Q: Which surface of the target does the binder cover? The target is an RNA-binding protein from bacteria, possibly just one domain of it, and the binder is a nanobody. Residues are numbered sequentially along each chain.
Target sequence: MRDVPIDGEMIRLGQFLKLADLIDTGGEAKWRIGAGEVRVNGEVEDRRGRQLFPGDVVSLGDAAARVA
Starting binder sequence: QVQLVESGGGLVQAGGTLKLSCAASGSISSIVAMAWYRQAPGKQRELVASINFFGNINYADSVKGRFTISKDNAENTLYLRMNSLKPEDTAVYYCKALVFERGDFYDYWGQGTQVTVSS

This is the structural model for those sequences.
């Protein structure tokens, strides 16, 4: 599982999906999250603005990344 | 293989306090997050609080300010301190560990511990 560094103490879920190369565009984030395909720490997350902190694990299908 | 054993549940009056423990054993170095869930009769299991590998914590809105999650890494034990308990907090409380092992995620659950809050 890849550790993906962020610039600050927090990143929003939609931004992290793009930063971690789990999606190609920000528009993709909205429909993937809305479809229930994205999990944070094993829980389905339906908010693109969900705040993520270092140590949080985001998964989409078989791919995953940890905020670092 | 992670084993989780909860304890500390019981009967308490509204306004009271309980402290739940979850002892983790086995392949604990592969745990990437731990959490407390609860399930009331006739309801779906819901997340109460979680703590990730770096110690960052998330709470359900319904318990913010009343419940505190913590972890003792030396004893590999997860805690939930529950203050200002309400009858609505009555549920079986489960410990969960999210494990990343051999390229996959696995959930491990404890057996649960009953919390009953009387009015």
């Amino acid at each position: 599982m890849r550790d993906v560094p962020i610039d600050g103490e927090m990143i929003r879920l939609g931004q992290f999906l793009k930063l971690a190369d789990l999606i190609d565009t920000g528009g993709e984030a909205k429909w993937r999250i809305g479809a229930g395909e994205v999990r944070v720490n094993g829980e389905v997350e339906d908010r693109r603005g969900r705040q993520l902190f270092p140590g949080d694990v985001v998964s989409l299908g078989d791919a995953a990344a940890r905020v670092a | 293989q992670v084993q989780l054993v909860e304890s500390g549940g019981g009967l308490v009056q509204a306004g009271g306090t309980l402290k739940l423990s979850c002892a983790a054993s086995g392949s604990i170095s592969s745990i990437v997050a731990m959490a407390w869930y609860r399930q009331a009769p006739g309801k779906q299991r819901e997340l109460v609080a979680s703590i990730n590998f770096f110690g960052n914590i998330n709470y359900a809105d319904s318990v913010k300010g009343r419940f505190t999650i913590s972890k003792d890494n030396a004893e590999n034990t997860l805690y939930l301190r529950m203050n200002s308990l309400k009858p609505e907090d009555t549920a079986v409380y489960y410990c969960k560990a999210l494990v990343f092992e051999r390229g996959d995620f696995y959930d491990y659950w404890g057996q649960g511990t009953q919390v009953t809050v009387s009015s």

A: It covers a mixed patch. Target strand residues Gly55, Asp56, Val57, Ser59, Ala64 and Arg66 lie beside loop residues Met1, Asn41, Gly42, Glu43, Arg50, Phe53 and Pro54, so greasy spots, polar backbone and charges sit close together. The nanobody meets the patch with all three CDR loops and framework residue Tyr37. Structures and outcomes here are all computed; nothing has been measured in a laboratory. Each variant is compared with the reference, meaning the best design so far, and its replacements are kept only if it becomes the new reference.

Q: What happens with Phe54Val in CDR2 and Phe105Trp in CDR3, made together?

A: The pair is predicted to be strongly deleterious, so the reference stays. In the reference, the binder's Phe54 packs against target Pro54 and Gly55, while Phe105 touches Met1, Val57, Ser59 and Ala64. Neither new side chain is placed with confidence in the model. Val is smaller than Phe and Trp is larger, so either could spoil the fit, and this variant cannot say which does.

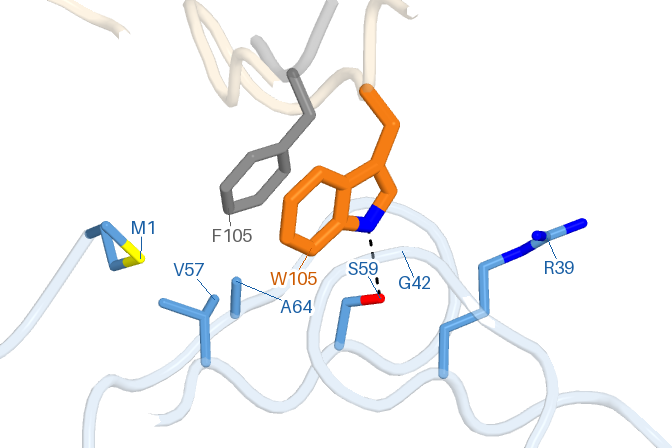
Phe105Trp, with the old side chain in gray, the new one in orange and target residues Met1, Arg39, Gly42, Val57, Ser59 and Ala64 in blue. The close-ups each come from a single predicted structure, whose polar contacts are dashed; the discussion ignores those that don't recur across predictions.

Q: And Asn56Glu, in CDR2?

A: Strongly deleterious, according to the prediction, and not carried forward. Asn56 packs on the target's Phe53 and its side chain hydrogen-bonds to the backbone of Pro54. The model gives Glu56 no reliable position, so its contacts can't be read. One likely problem is the negative charge Glu brings next to a hydrophobic ring.

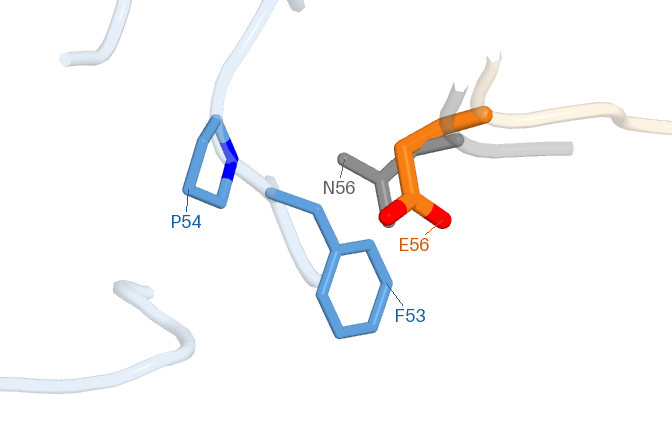
Asn56Glu beside target residues Phe53 and Pro54.

Q: What about Phe54Met together with Asn58Ile, both in CDR2?

A: This variant is predicted to be deleterious, and the reference is unchanged. Phe54 covers target Pro54 and Gly55, whereas Asn58 has no lasting contact with the target. Both new side chains are modelled without confidence. Since the replacements come together, the loss cannot be pinned on either one, and the contacts do not explain it.

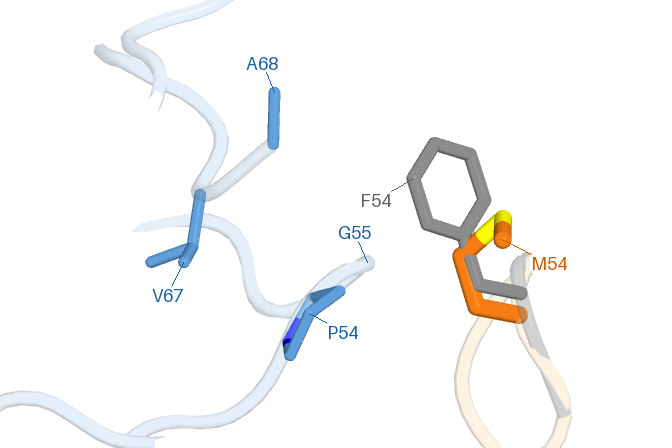
Phe54Met near target residues Pro54, Gly55, Val67 and Ala68.

Q: How does Phe54Leu do on its own?

A: It is predicted to be beneficial, and Leu54 enters the reference. Leu54 keeps the packing on target Pro54 and Gly55 that Phe54 had. Around it, the binder's Leu47 now packs on Glu43, and the binder's Phe53 on Gly55 and Arg66. A plausible reading is that Leu is less bulky than Phe yet still hydrophobic enough to cover Pro54.

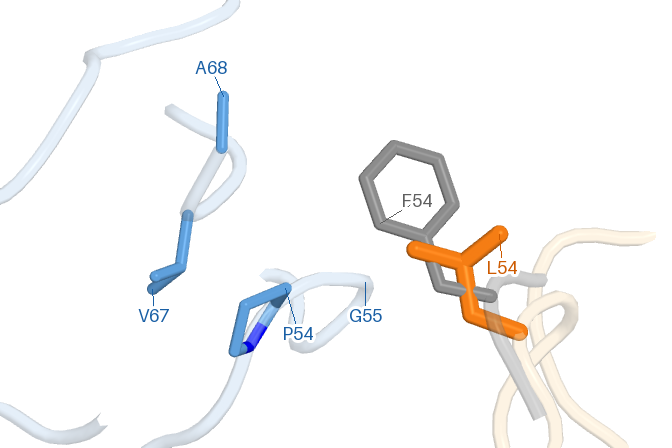
Phe54Leu near target residues Pro54, Gly55, Val67 and Ala68.

Q: With Leu54 in place, what does Asn56Thr do?

A: The prediction is strongly deleterious, so Asn56 remains. In this reference Asn56 packs on the target's Phe53; the pose of Thr56 is too uncertain to compare. Thr is smaller than Asn, which probably leaves less side chain to cover that ring.

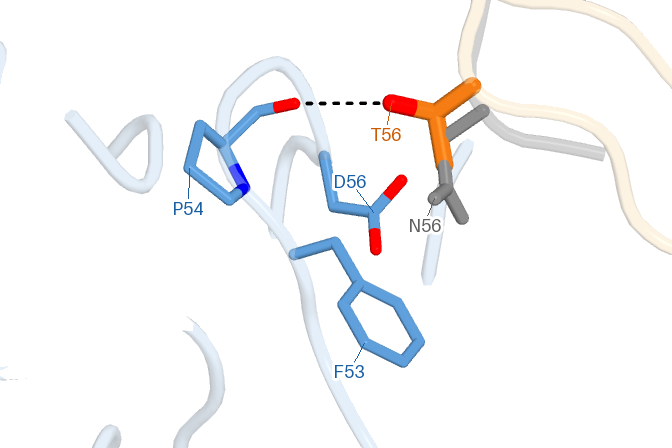
Asn56Thr beside target residues Phe53, Pro54 and Asp56.

Q: Moving to CDR3, what is the effect of Leu98Val?

A: Val98 is predicted to be deleterious and is dropped. Leu98 packs on target Asn41, while Val98 makes only glancing contact with Asn41 and Gly42. Elsewhere, Phe100 gains Ala64 and Phe105 gains Ser59, but Phe105 loses Met1 and Ala64, and Leu47 loses Glu43. The shorter Val side chain likely fills this spot less well.

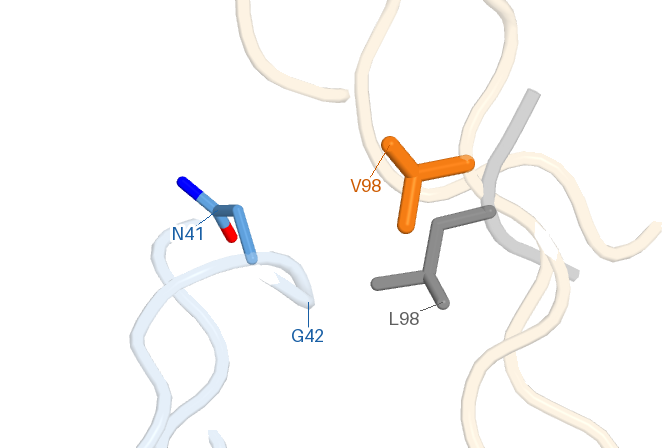
Leu98Val beside target residues Asn41 and Gly42.

Q: What does Asn52Ala, in CDR2, do?

A: It is predicted to be strongly deleterious, leaving the reference as it was. Asn52 is busy: its side chain hydrogen-bonds to the backbone of target Pro54 and to Asp56, and it packs on Gly55. Ala52 has no dependable modelled position. Whatever its pose, Ala has no polar side-chain group to form those hydrogen bonds, which probably accounts for much of the loss.

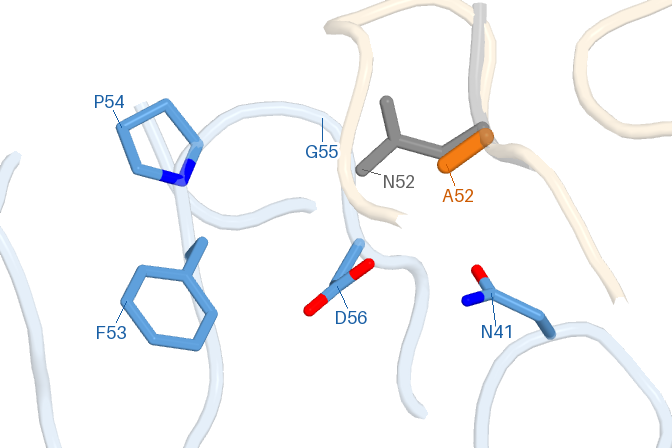
Asn52Ala laid onto the earlier design's pose, with target residues Asn41, Phe53, Pro54, Gly55 and Asp56.

Q: Back at position 98, how does Leu98Asn fare?

A: Deleterious again in the prediction, so Leu98 stays. The contacts alone would suggest otherwise. Asn98 packs on target Asn41 and Gly42 and hydrogen-bonds to the backbone of Gly42, as does the side chain of Lys96. Against that, Tyr37 loses its hydrogen bond to Glu43. Perhaps the new polar contacts do not repay the loss of a hydrophobic side chain.

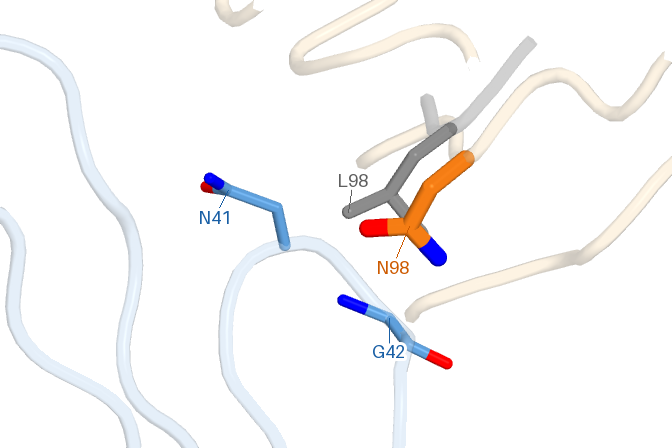
Leu98Asn beside target residues Asn41 and Gly42.

Q: What about Phe105Leu, in CDR3?

A: This replacement is predicted to be beneficial, and Leu105 joins the reference. It wins with fewer contacts: Phe105 packs on Met1, Val57 and Ala64, and Leu105 only on Val57. The contact list doesn't explain the gain, though a smaller hydrophobic side chain may simply fit better here.

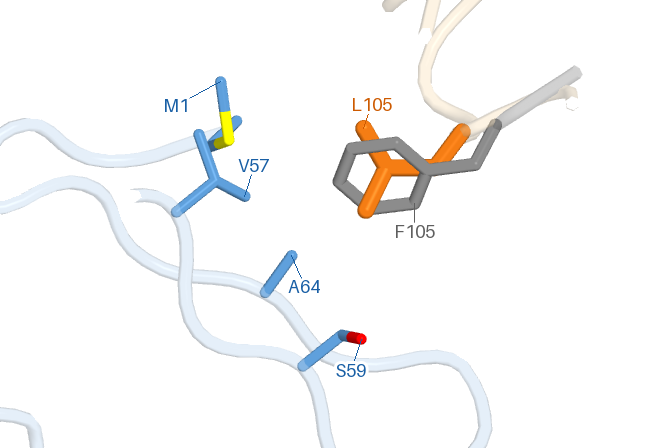
Phe105Leu near target residues Met1, Val57, Ser59 and Ala64.

Q: Next come Phe100Trp and Asp104Lys together, both in CDR3. What is their effect?

A: Together they are predicted to be beneficial, and both are carried forward. Trp100 packs on target Met1 just as Phe100 did. Position 104 has no steady contact with the target, either as Asp or as Lys. Trp offers a larger aromatic surface and Lys reverses a charge, but nothing here shows which matters, or whether both do.

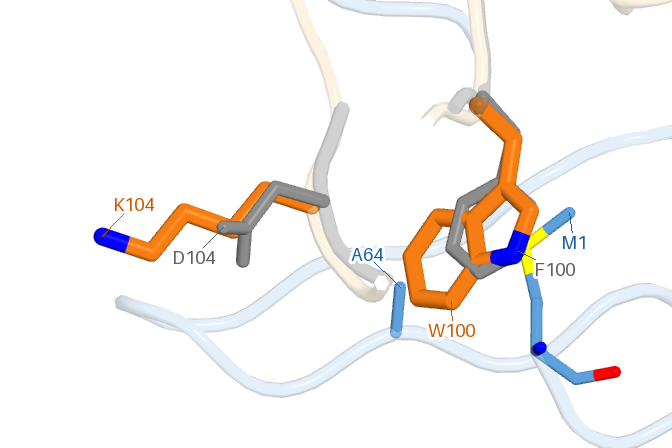
Phe100Trp and Asp104Lys, with target residues Met1 and Ala64.

Q: In this new reference, what does Leu105Phe do?

A: Returning to Phe is predicted to be deleterious, so Leu105 is retained. Leu105 now packs on Val57 and Ala64; Phe105 keeps both and adds Met1. The extra contact brings no predicted benefit, which again suggests that the bulkier ring suits this spot less well than Leu.

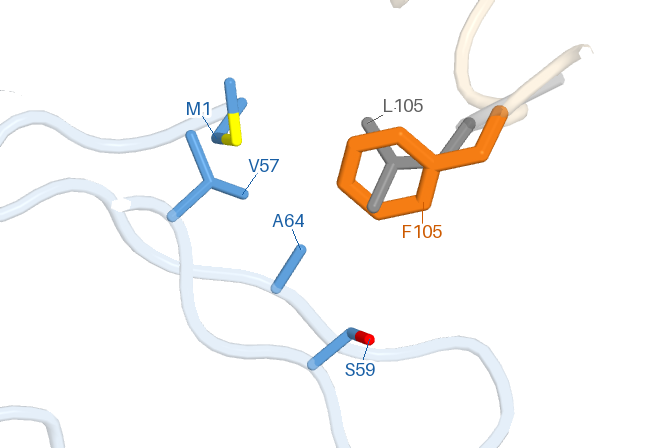
Leu105Phe near target residues Met1, Val57, Ser59 and Ala64.

Q: And Ile57Pro, in CDR2?

A: It is predicted to be neutral, and the reference keeps Ile57. Neither side chain has a steady contact with the target. Farther away, Lys96 gains a salt bridge with target Glu43 while Leu105 loses its packing on Val57. Those changes may offset each other, but the contacts cannot settle it.

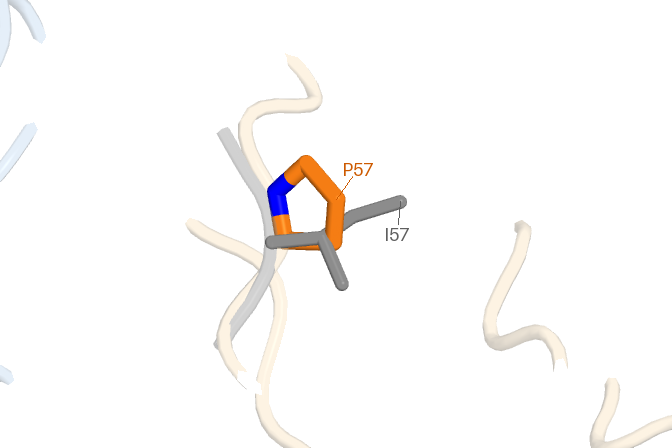
Ile57Pro, with no target residue close enough to be drawn.

Q: What does Leu105Tyr do?

A: Tyr105 is predicted to be strongly deleterious and is not kept. It still packs on target Val57 but loses Ala64, which Trp100 picks up instead. Tyr brings both a larger ring and a polar hydroxyl to a place where Leu meets hydrophobic neighbors, and either could be the trouble.

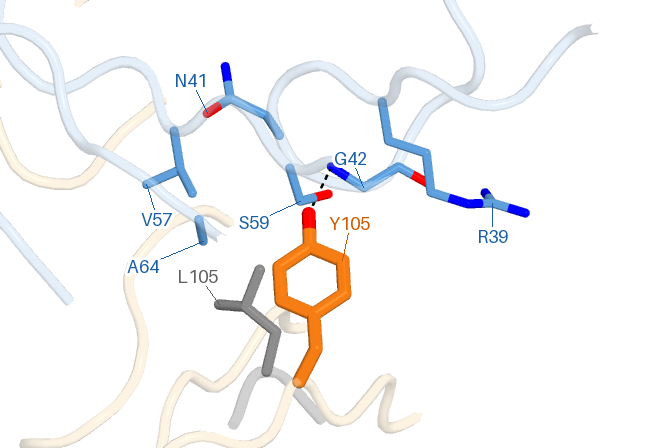
Leu105Tyr near target residues Arg39, Asn41, Gly42, Val57, Ser59 and Ala64.

Q: What follows from Asn52Pro and Phe53Ile, made together in CDR2?

A: The pair is predicted to be strongly deleterious, and the reference stands. Pro52 packs only on target Asn41, losing Asn52's hydrogen bonds to the Pro54 backbone and Asp56 and its packing on Gly55. Ile53 has no steady contact, where the binder's Phe53 packed on Gly55 and Arg66. Leu54 also loses Pro54, and Leu105 loses Val57. Asp107 gains a salt bridge with Arg39, and Lys96 a hydrogen bond to the Gly42 backbone, though Lys96 also sits near the like charge of Arg39. Pro cannot replace Asn's side-chain hydrogen bonds, a likely part of the loss; the share due to Ile53 is unknown.

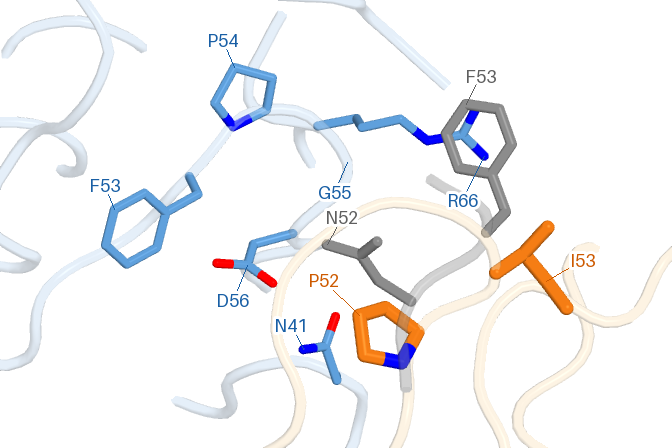
Asn52Pro and Phe53Ile near target residues Asn41, Phe53, Pro54, Gly55, Asp56 and Arg66.

Q: How about Val32Tyr in CDR1 combined with Leu105Tyr in CDR3?

A: Strongly deleterious is the prediction once more, and neither replacement is adopted. Val32 packs on target Val57, and Leu105 on Val57 and Ala64; both Tyr side chains lack a trustworthy modelled pose. Leu105Tyr alone is already predicted to be strongly deleterious, so this variant says little about Val32Tyr.

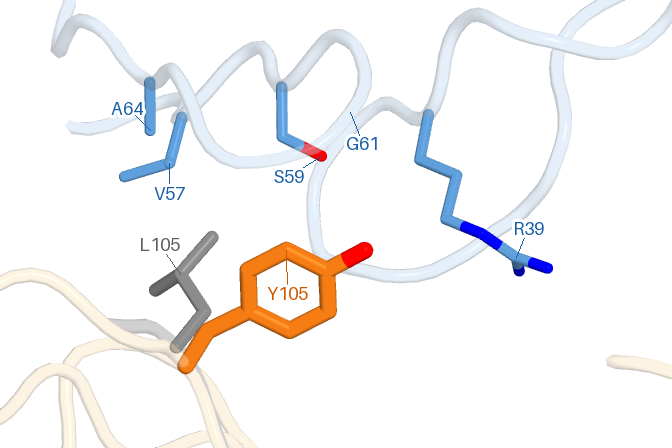
Leu105Tyr near target residues Arg39, Val57, Ser59, Gly61 and Ala64.

Q: What do Phe53Ala and Asn56Tyr, both in CDR2, do together?

A: They are predicted to be beneficial as a pair, and both enter the reference. Ala53 gives up the packing on target Gly55 and Arg66. Tyr56, however, packs on the target's Phe53 and Pro54, where Asn56 reached only Phe53. The larger aromatic side chain probably covers this hydrophobic spot better, but the separate effect of Ala53 is unresolved.

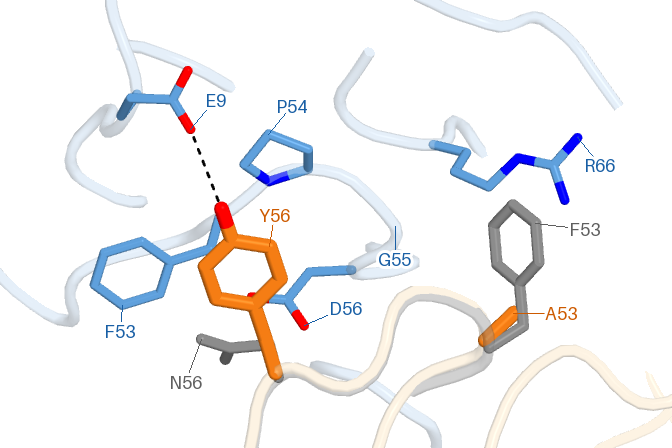
Asn56Tyr and Phe53Ala near target residues Glu9, Phe53, Pro54, Gly55, Asp56 and Arg66.

Q: Which design is best overall?

A: The one carrying Ala53, Leu54, Tyr56, Trp100, Lys104 and Leu105. It is predicted to be far better than the starting design, with a confidently modelled interface.
Final binder sequence: QVQLVESGGGLVQAGGTLKLSCAASGSISSIVAMAWYRQAPGKQRELVASINALGYINYADSVKGRFTISKDNAENTLYLRMNSLKPEDTAVYYCKALVWERGKLYDYWGQGTQVTVSS

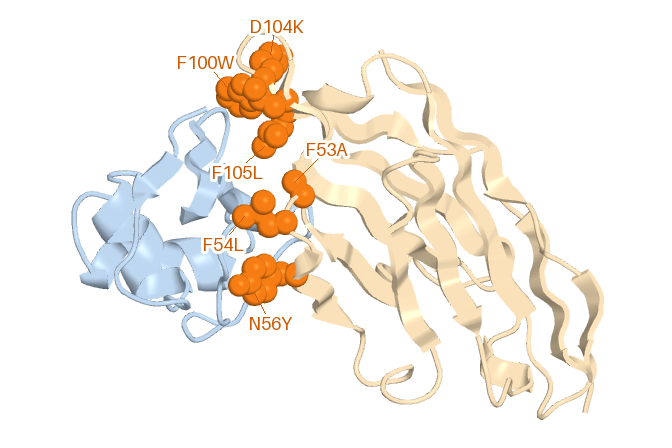
The whole final complex, with the target in pale blue, the binder in pale orange and the side chains that differ from the start as orange spheres.

Q: So what does this target want from a binder?

A: The predictions favor a hydrophobic surface with a few well-placed polar contacts. At position 52 they favor Asn, which hydrogen-bonds to the Pro54 backbone and Asp56; Ala fails alone, and Pro fails alongside Ile53. Position 54 favors Leu over Phe against Pro54 and Gly55, while Val and Met appear only in losing pairs. Position 56 seems to want an aromatic side chain over the target's Phe53 and Pro54: Tyr succeeds, though paired with Ala53, whereas Glu and Thr do badly.

In CDR3, Leu is favored at 98, against Asn41 and Gly42, over both shorter Val and polar Asn. Leu is also favored at 105, near Val57 and Ala64. Phe is worse there, Tyr much worse, and Trp appears only in a losing pair, so bulky rings are best avoided. Trp100 against Met1 looks useful, but its gain is shared with Lys104. Val32, Ala33 and Tyr37 also line the modelled interface, touching Val57, Asn41 and Glu43 respectively, but no variant tests any of them alone.

Contact counting is a poor guide here: Leu105 is preferred with fewer contacts than Phe, and Asn98 loses despite an added hydrogen bond. What matters more in these predictions is matching each side chain's size and polarity to its spot.